The target was a YbaB/EbfC family DNA-binding protein from Microbacteriaceae.

Target sequence: MFTDADEAIARVEDDVRRAQGRAQRMSRLQEAAAAARGVGRGREVVVQVDQTGELVDLRIADAALSRGGAGVARLVLESMRMARTDLRRNLLAAASEILGDDDPVLGGLRAQLEADATAR

Starting binder sequence: MEEVREALEELDRLLEELSEFPGFSEEDRESFRAARRRVQEILENPPDDPERRAEIRRKLLRLVEELISILRKMRRFVEKFRRIA

Computed backbone of the complex, before any changes:
Amino acid sequence: MFTDADEAIARVEDDVRRAQGRAQRMSRLQEAAAAARGVGRGREVVVQVDQTGELVDLRIADAALSRGGAGVARLVLESMRMARTDLRRNLLAAASEILGDDDPVLGGLRAQLEADATAR
Amino acid sequence: MEEVREALEELDRLLEELSEFPGFSEEDRESFRAARRRVQEILENPPDDPERRAEIRRKLLRLVEELISILRKMRRFVEKFRRIA
């Protein structure tokens, strides 16, 4: 006698169940990433960027205006860099929480975000 | 008879794609490769009993559908996540 077919199918069912769990975690991470924001708080300037690093909110306090246009521009650019750094941090934190620190996707994400940070 | 073989062959193709997908750990991929070997063993010695074949076919078709769904989600994730700036 042997029930190799039943055992083989049961093994495949277990593999599929694990794959389903991982796909669900990836889906949760995708949703968290889509909602991710980064905030950069410079002096008298606050910047918020969306999940692609694009500006979605900019607040300049009246006190900043005494710096002149060039001064304000420099504060905004610095706040943008801070916001994008915060975004990367938030994305990595979400990935680590959902996938675990040893997940190979996390390693790939770190590398991609580091490359993007260098290019900007 | 042929329907069970077709379902097993489709399952094998999907497991192959999973075993090569970068979104899984190497341990997971090795597990998928092991599952493929078990599927090949069934293909070589298929069950003879008609009722047993029908039961197995139903399980295989369910698994195939589930794997297709999983691969769609994983591909979507990799595509979208790579574009995060």

All structures and changes in binding described here were predicted computationally, and none was confirmed by measurement.

## Design 1: position 35

With serine in place of the binder's Ala35, predicted affinity went up. In the second helix, alanine had only grazed the target's Val12 and Asp15, whereas serine hydrogen-bonded to Asp15. A small hydroxyl group can engage a carboxylate without needing much room, which probably explained the gain. This design became the parent.

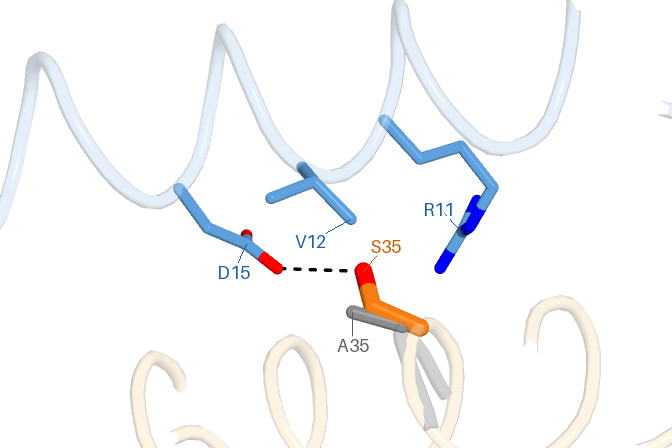
Serine (orange) in place of Ala35 (gray), with the target's Arg11, Val12 and Asp15 in blue. Each close-up shows one of several predicted models, with close polar atoms joined by dashes; the text follows the consensus of the predictions, so the two can differ.

## Design 2: positions 34, 68, 74 and 84

Following substitution of valine for the binder's Ala34, aspartate for Ile68, arginine for Met74 and valine for Ile84, the modelled complex was less stable. Met74, in the third helix, had packed against the target's Ala23 and Met26; arginine instead brought a positive charge near the target's Arg22. Val34 rested against target Arg11, Val84 kept the contact with target Leu91, and position 68 still had no steady contact. Repulsion was a plausible cause, but no substitution was tested alone. The parent was kept.

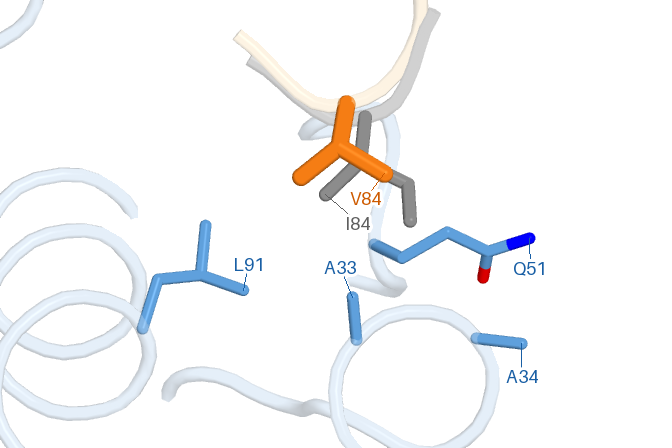
Valine in place of Ile84, with the target's Ala33, Ala34, Gln51 and Leu91.

## Design 3: position 70

Carrying valine in place of Ile70, the binder was predicted to bind much like the parent. Both side chains packed from the third helix against the target's Ala19 and Gln20, so isoleucine's extra carbon appeared dispensable. The parent retained isoleucine.

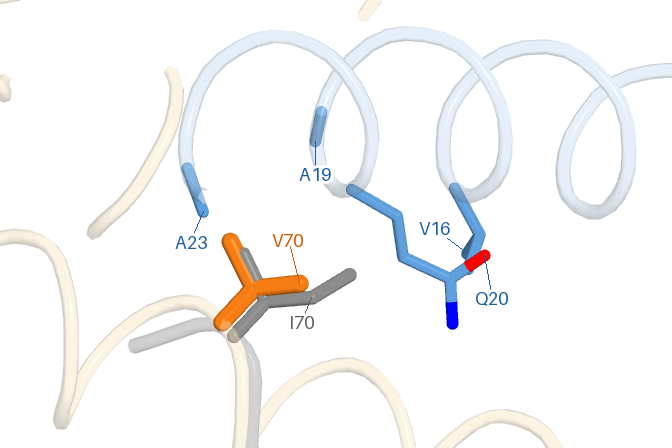
Valine in place of Ile70, with the target's Val16, Ala19, Gln20 and Ala23.

## Design 4: positions 32, 77, 83 and 85

With methionine in place of Phe32, leucine in place of Phe77, glutamine in place of Arg83 and arginine in place of Ala85, predicted binding was essentially unaffected. Met32 kept the contact with the target's Asp15. Leu77 stayed on target Met26 but traded Leu29 and Val105 for Ser27 and Gln30. Position 83 still lacked a steady partner, and Arg85 left target Gln112 to brush Gln51 and Thr52. The binder's Met74 also lost its packing. Gains and losses may have cancelled, and nothing was carried forward.

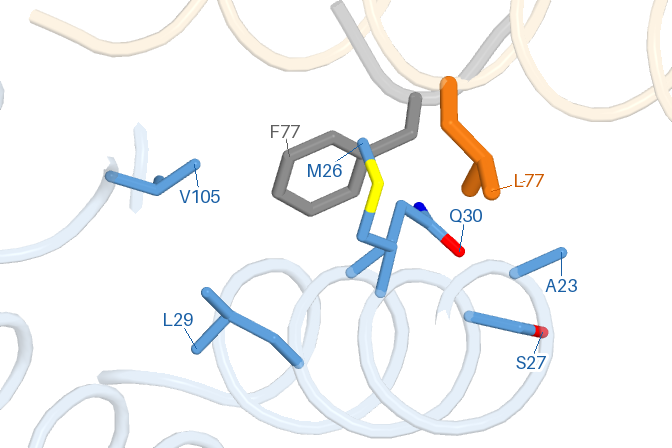
Leucine in place of Phe77, with target residues including Met26, Ser27, Leu29, Gln30 and Val105.

## Design 5: position 69

Introduced into the third helix, glutamate in place of Ser69 was a neutral change for predicted binding. Neither residue made steady contact with the target, so the added charge presumably had little to act on. The parent was unchanged.

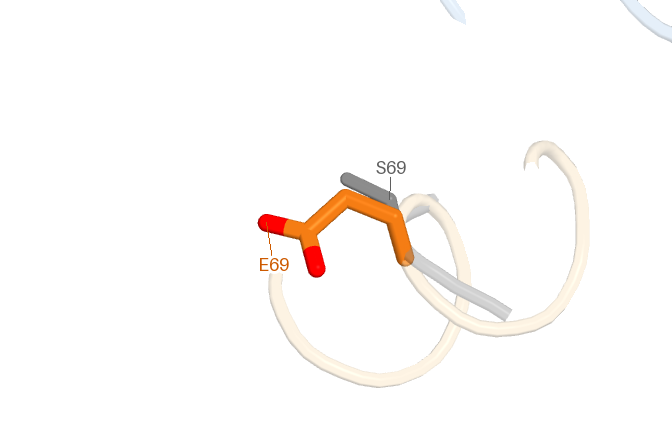
Glutamate in place of Ser69, with no target residue near enough to be drawn.

## Design 6: position 25

Threonine in place of Ser25 seemed binding-neutral in the prediction. In the loop between the first two helices, serine had only skimmed the target's Pro104, and threonine made no lasting contact. Little was lost, and the parent kept serine.

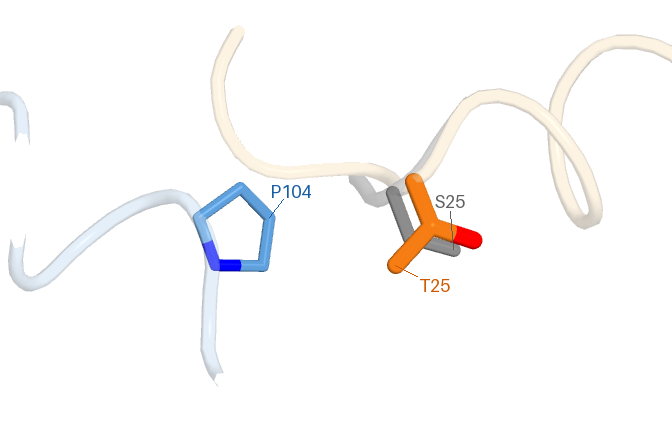
Threonine in place of Ser25, with the target's Pro104.

## Design 7: position 56

With leucine in place of Ile56, predicted affinity stayed level. Early in the third helix, isoleucine had touched the target's Ala5 and Ile9. Leucine kept only Ile9, which the binder's Leu60 and Leu63 now also reached. The hydrophobic packing seemed merely redistributed, and leucine was not adopted.

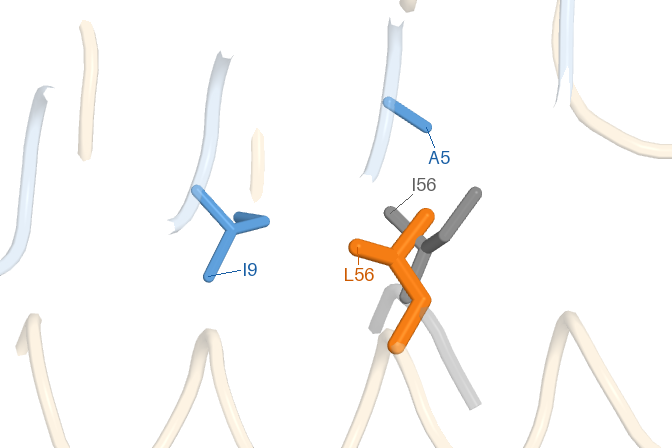
Leucine in place of Ile56, with the target's Ala5 and Ile9.

## Design 8: position 34

Following substitution of leucine for the binder's Ala34, the modelled complex was about equally stable. Leucine reached from the second helix to pack against the target's Arg11, which alanine had scarcely touched, and the binder's Ser31 gained a hydrogen bond to that arginine. Contacts with such a long, flexible side chain may have been worth little. The parent stood.

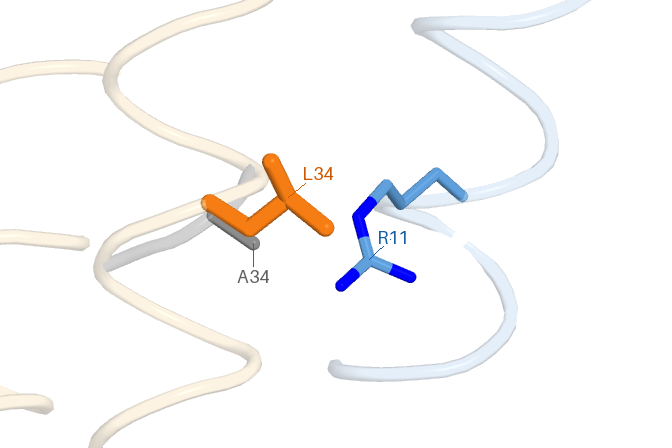
Leucine in place of the binder's Ala34, with the target's Arg11.

## Design 9: position 81

Carrying methionine in place of Phe81, the binder was predicted to bind better than the parent. Near the end of the third helix, phenylalanine had lain against the target's Val105 and Leu109. Methionine packed against target Leu29, Ala33 and Leu109, and formed a hydrogen bond involving the backbone with target Gln112. The binder's Ala85 also gained a backbone-to-backbone hydrogen bond with target Gln51, although Met74 lost touch with target Ala23.

A flexible hydrophobic chain may have fitted this patch better than a rigid ring, letting the binder's tail settle against the target. This design became the parent.

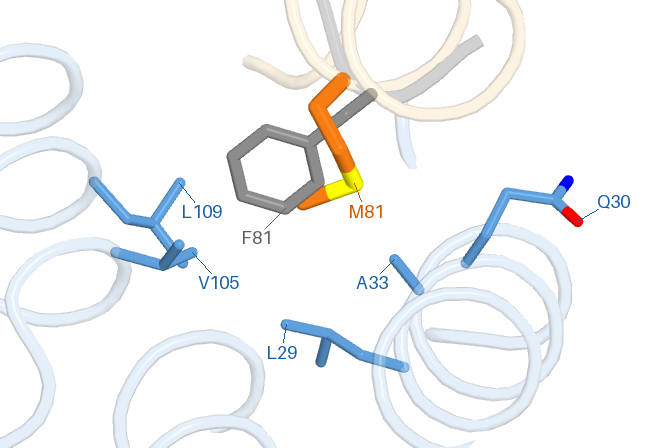
Methionine in place of Phe81, with the target's Leu29, Gln30, Ala33, Val105 and Leu109.

## Design 10: position 56

With leucine in place of Ile56, now alongside Met81, predicted binding was unaffected. Leucine again gave up the target's Ala5 and kept Ile9. The binder's Leu18, Phe21 and Leu60 picked up contacts with target Ala19, Met26 and Ile9, respectively, to no evident benefit. Either isomer seemed to serve, and isoleucine stayed.

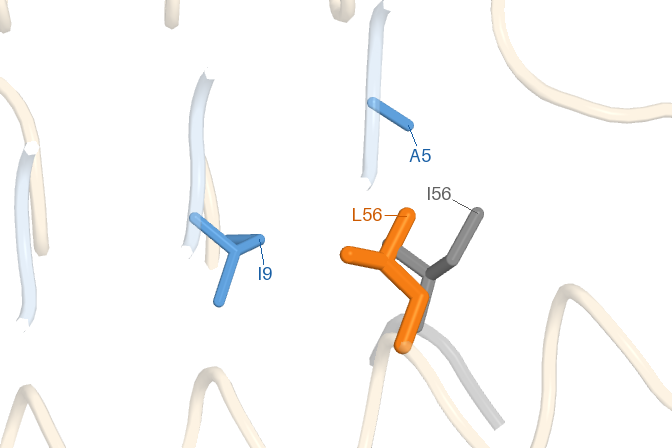
Leucine in place of Ile56, with the target's Ala5 and Ile9.

## Design 11: positions 23, 25, 55 and 69

Introduced together, serine in place of Gly23, threonine in place of Ser25, arginine in place of Glu55 and glutamate in place of Ser69 were an improvement for predicted binding. In the loop, Ser23 preserved the backbone hydrogen bond to the target's Arg22, and Thr25 now packed against target Pro104. In the third helix, Arg55 formed a salt bridge with target Asp6, where glutamate had had no steady partner; Glu69 made no lasting contact. The binder's Asp28 also gained a salt bridge to target Arg22, and several packing contacts shifted.

Reversing the charge near an acidic target residue was an attractive explanation, since Thr25 and Glu69 had each been neutral in an earlier parent. Arg55 was never tested alone, however, so the credit belonged to the set. All four passed into the new parent.

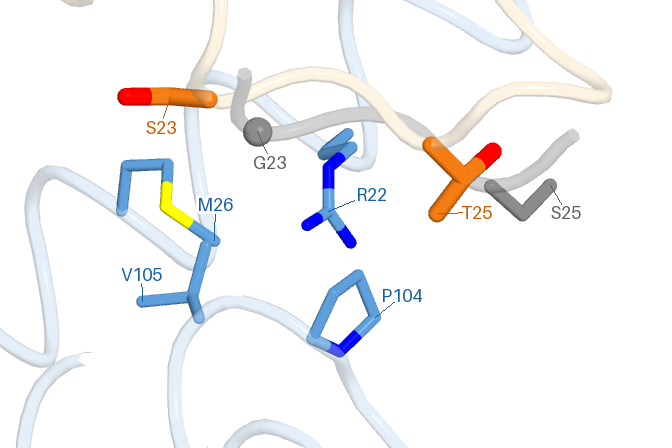
Serine in place of Gly23 and threonine in place of Ser25, with the target's Arg22, Met26, Pro104 and Val105.

## Design 12: position 31

Arginine in place of Ser31 appeared to make no difference to predicted binding. From the second helix, serine had hydrogen-bonded to the target's Asp15 and Arg18. Arginine packed against both and formed a salt bridge with Asp15, but placed its charge near Arg18, which also paired with the binder's Glu27. Attraction and repulsion may have balanced. Serine was retained.

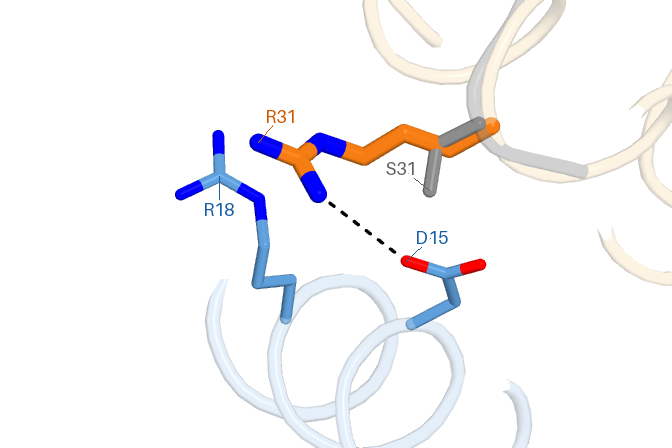
Arginine in place of Ser31, with the target's Asp15 and Arg18.

## Design 13: positions 28, 31, 41 and 84

With serine in place of Asp28, glutamate in place of Ser31, aspartate in place of Glu41 and phenylalanine in place of Ile84, predicted affinity went down. Asp28's salt bridges to the target's Arg18 and Arg22 gave way to a hydrogen bond with Arg22. Glu31 lost serine's hydrogen bonds to target Asp15 and Arg18, and Asp41 lost a faint touch on target Met1. In the tail, Phe84 kept target Ala33 and Gln51 and added Ala34, but gave up Leu91 and the backbone hydrogen bond with Gln112.

The binder's Ser23 and Phe24 also lost their contacts. Disruption around the target's arginines probably contributed, though the tail's share could not be separated. The parent was kept.

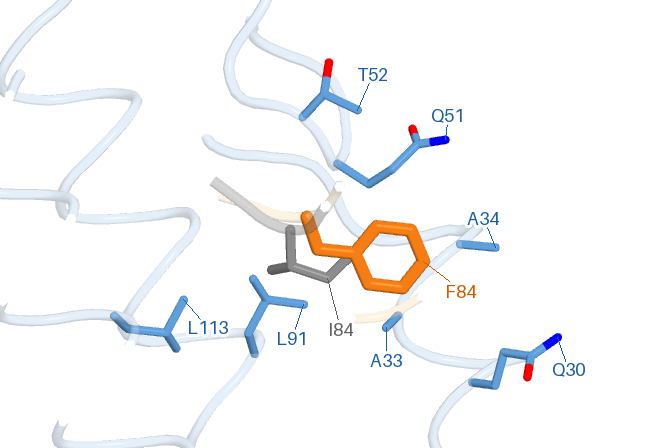
Phenylalanine in place of Ile84, with target residues including Ala33, Ala34, Gln51 and Leu91.

## Design 14: position 52

Following substitution of tryptophan for Arg52, the modelled complex was about as stable as before. At the start of the third helix, arginine had formed salt bridges with the target's Asp4 and Asp6. Tryptophan packed against target Ala5 and hydrogen-bonded to Asp6, perhaps making up for the lost charge pairs. Arginine stayed in the parent.

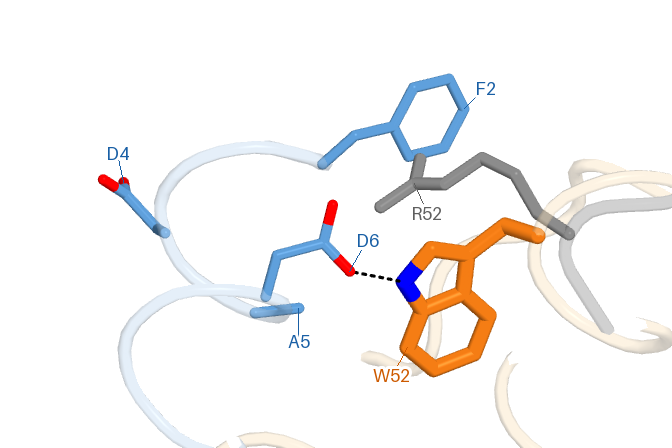
Tryptophan in place of Arg52, with the target's Phe2, Asp4, Ala5 and Asp6.

## Design 15: position 83

Carrying lysine in place of Arg83, the binder was expected to bind like the parent. Both residues were positively charged and only brushed the target's Gln51 and Thr52, so little changed at the interface. Lysine was not carried forward.

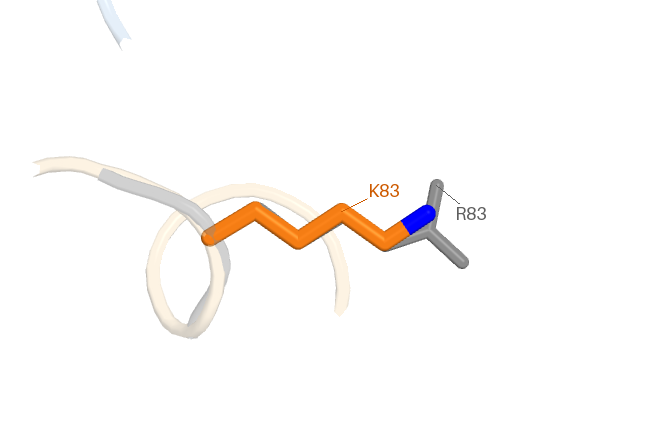
Lysine in place of Arg83, with no target residue near enough to be drawn.

## Design 16: positions 23, 24, 45 and 85

With glutamine in place of Ser23, tryptophan in place of Phe24, leucine in place of Asn45 and valine in place of Ala85, predicted binding was about the same. All four lay outside the helices. Gln23 kept the backbone bond to the target's Arg22 and added packing against Met26 and Val105, while Leu45 reached target Ala5. Trp24 and Val85 reproduced their predecessors' contacts. Losses elsewhere, including the hydrogen bond from the binder's Ser31 to target Asp15, may have offset the additions. The parent stood.

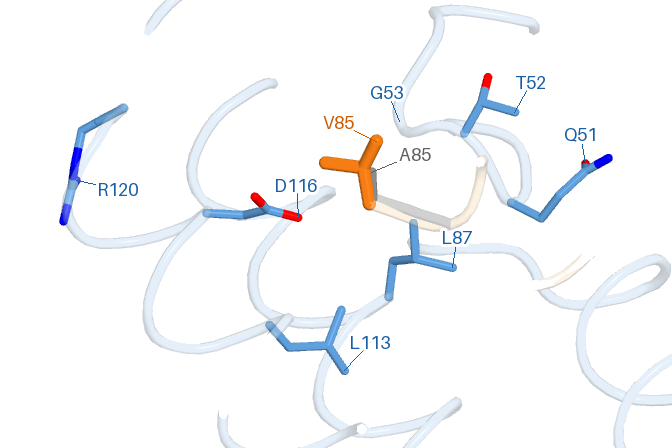
Valine in place of Ala85, with target residues including Gln51, Thr52, Gly53 and Leu87.

## Design 17: position 66

Introduced into the third helix, histidine in place of Glu66 was predicted to be neutral for binding. It kept glutamate's contact with the target's Val16 and added packing and a hydrogen bond with Gln20. The contacts did not explain why this brought no gain. Glutamate was retained.

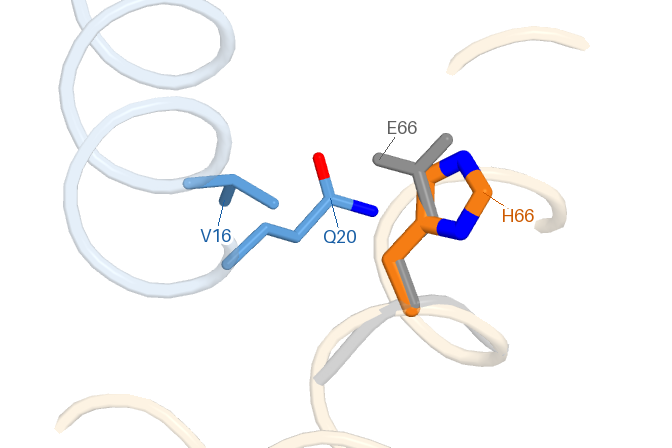
Histidine in place of Glu66, with the target's Val16 and Gln20.

## Design 18: position 45

Histidine in place of Asn45 seemed to leave predicted binding unchanged. Neither residue engaged the target steadily from the loop after the second helix, which probably explained the tolerance. The parent kept asparagine.

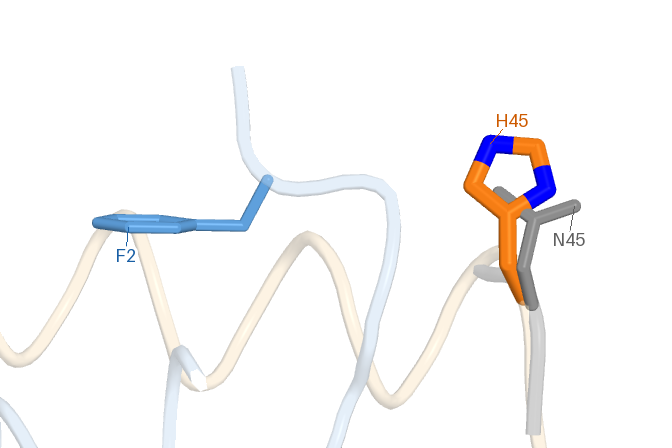
Histidine in place of Asn45, with the target's Phe2.

## What the predictions favored

Design 11 was the best overall, carrying Ser23, Thr25, Ser35, Arg55, Glu69 and Met81. It was predicted to bind far better than the starting binder, through a confidently modelled interface.

Final binder sequence: MEEVREALEELDRLLEELSEFPSFTEEDRESFRASRRRVQEILENPPDDPERRARIRRKLLRLVEELIEILRKMRRFVEKMRRIA

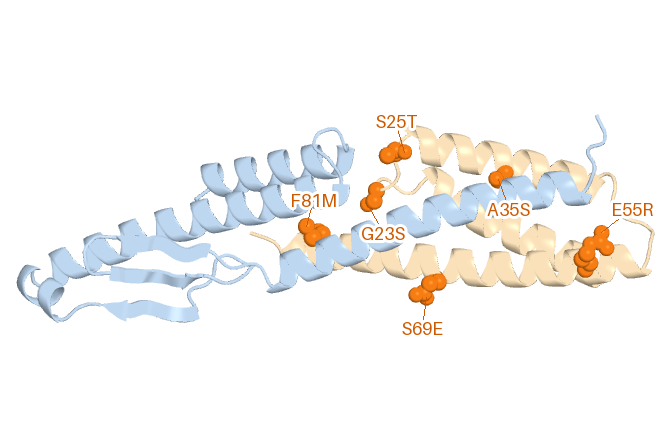
The final complex, with the target in pale blue, the binder in pale orange and the side chains that differ from the start as orange spheres.

The predictions favored a long hydrophobic face. The binder's Phe24, Phe32, Ile42, Ile56, Leu60, Leu63, Leu67, Ile70, Met74 and Phe77 covered the target's stretch from Ala5 to Leu29, and similar side chains were tolerated at positions 56 and 70. Beyond them, methionine was preferred to phenylalanine at 81, against target Ala33 and Leu109. Ile84 reached target Leu91, and the tail's backbone bonded to target Gln51 and Gln112.

Around this face, the best design matched the target's polar groups: a small hydrogen-bonding side chain at 35 for Asp15, serine at 31 between Asp15 and Arg18, an acid at 28 for Arg18 and Arg22, and arginines at 38 for Asp15 and at 52 and 55 for the acidic N-terminal region. Only Ser35 and Met81 improved predicted binding as single substitutions.

The predictions argued against a positive charge near target Arg22, stripping the polar contacts of binder positions 28 and 31 together, and resizing Ile84, although each warning came from a design with several substitutions. Changing peripheral binder positions such as 45, 69 and 83 alone, or simply adding contacts at 34 and 66, brought no predicted benefit.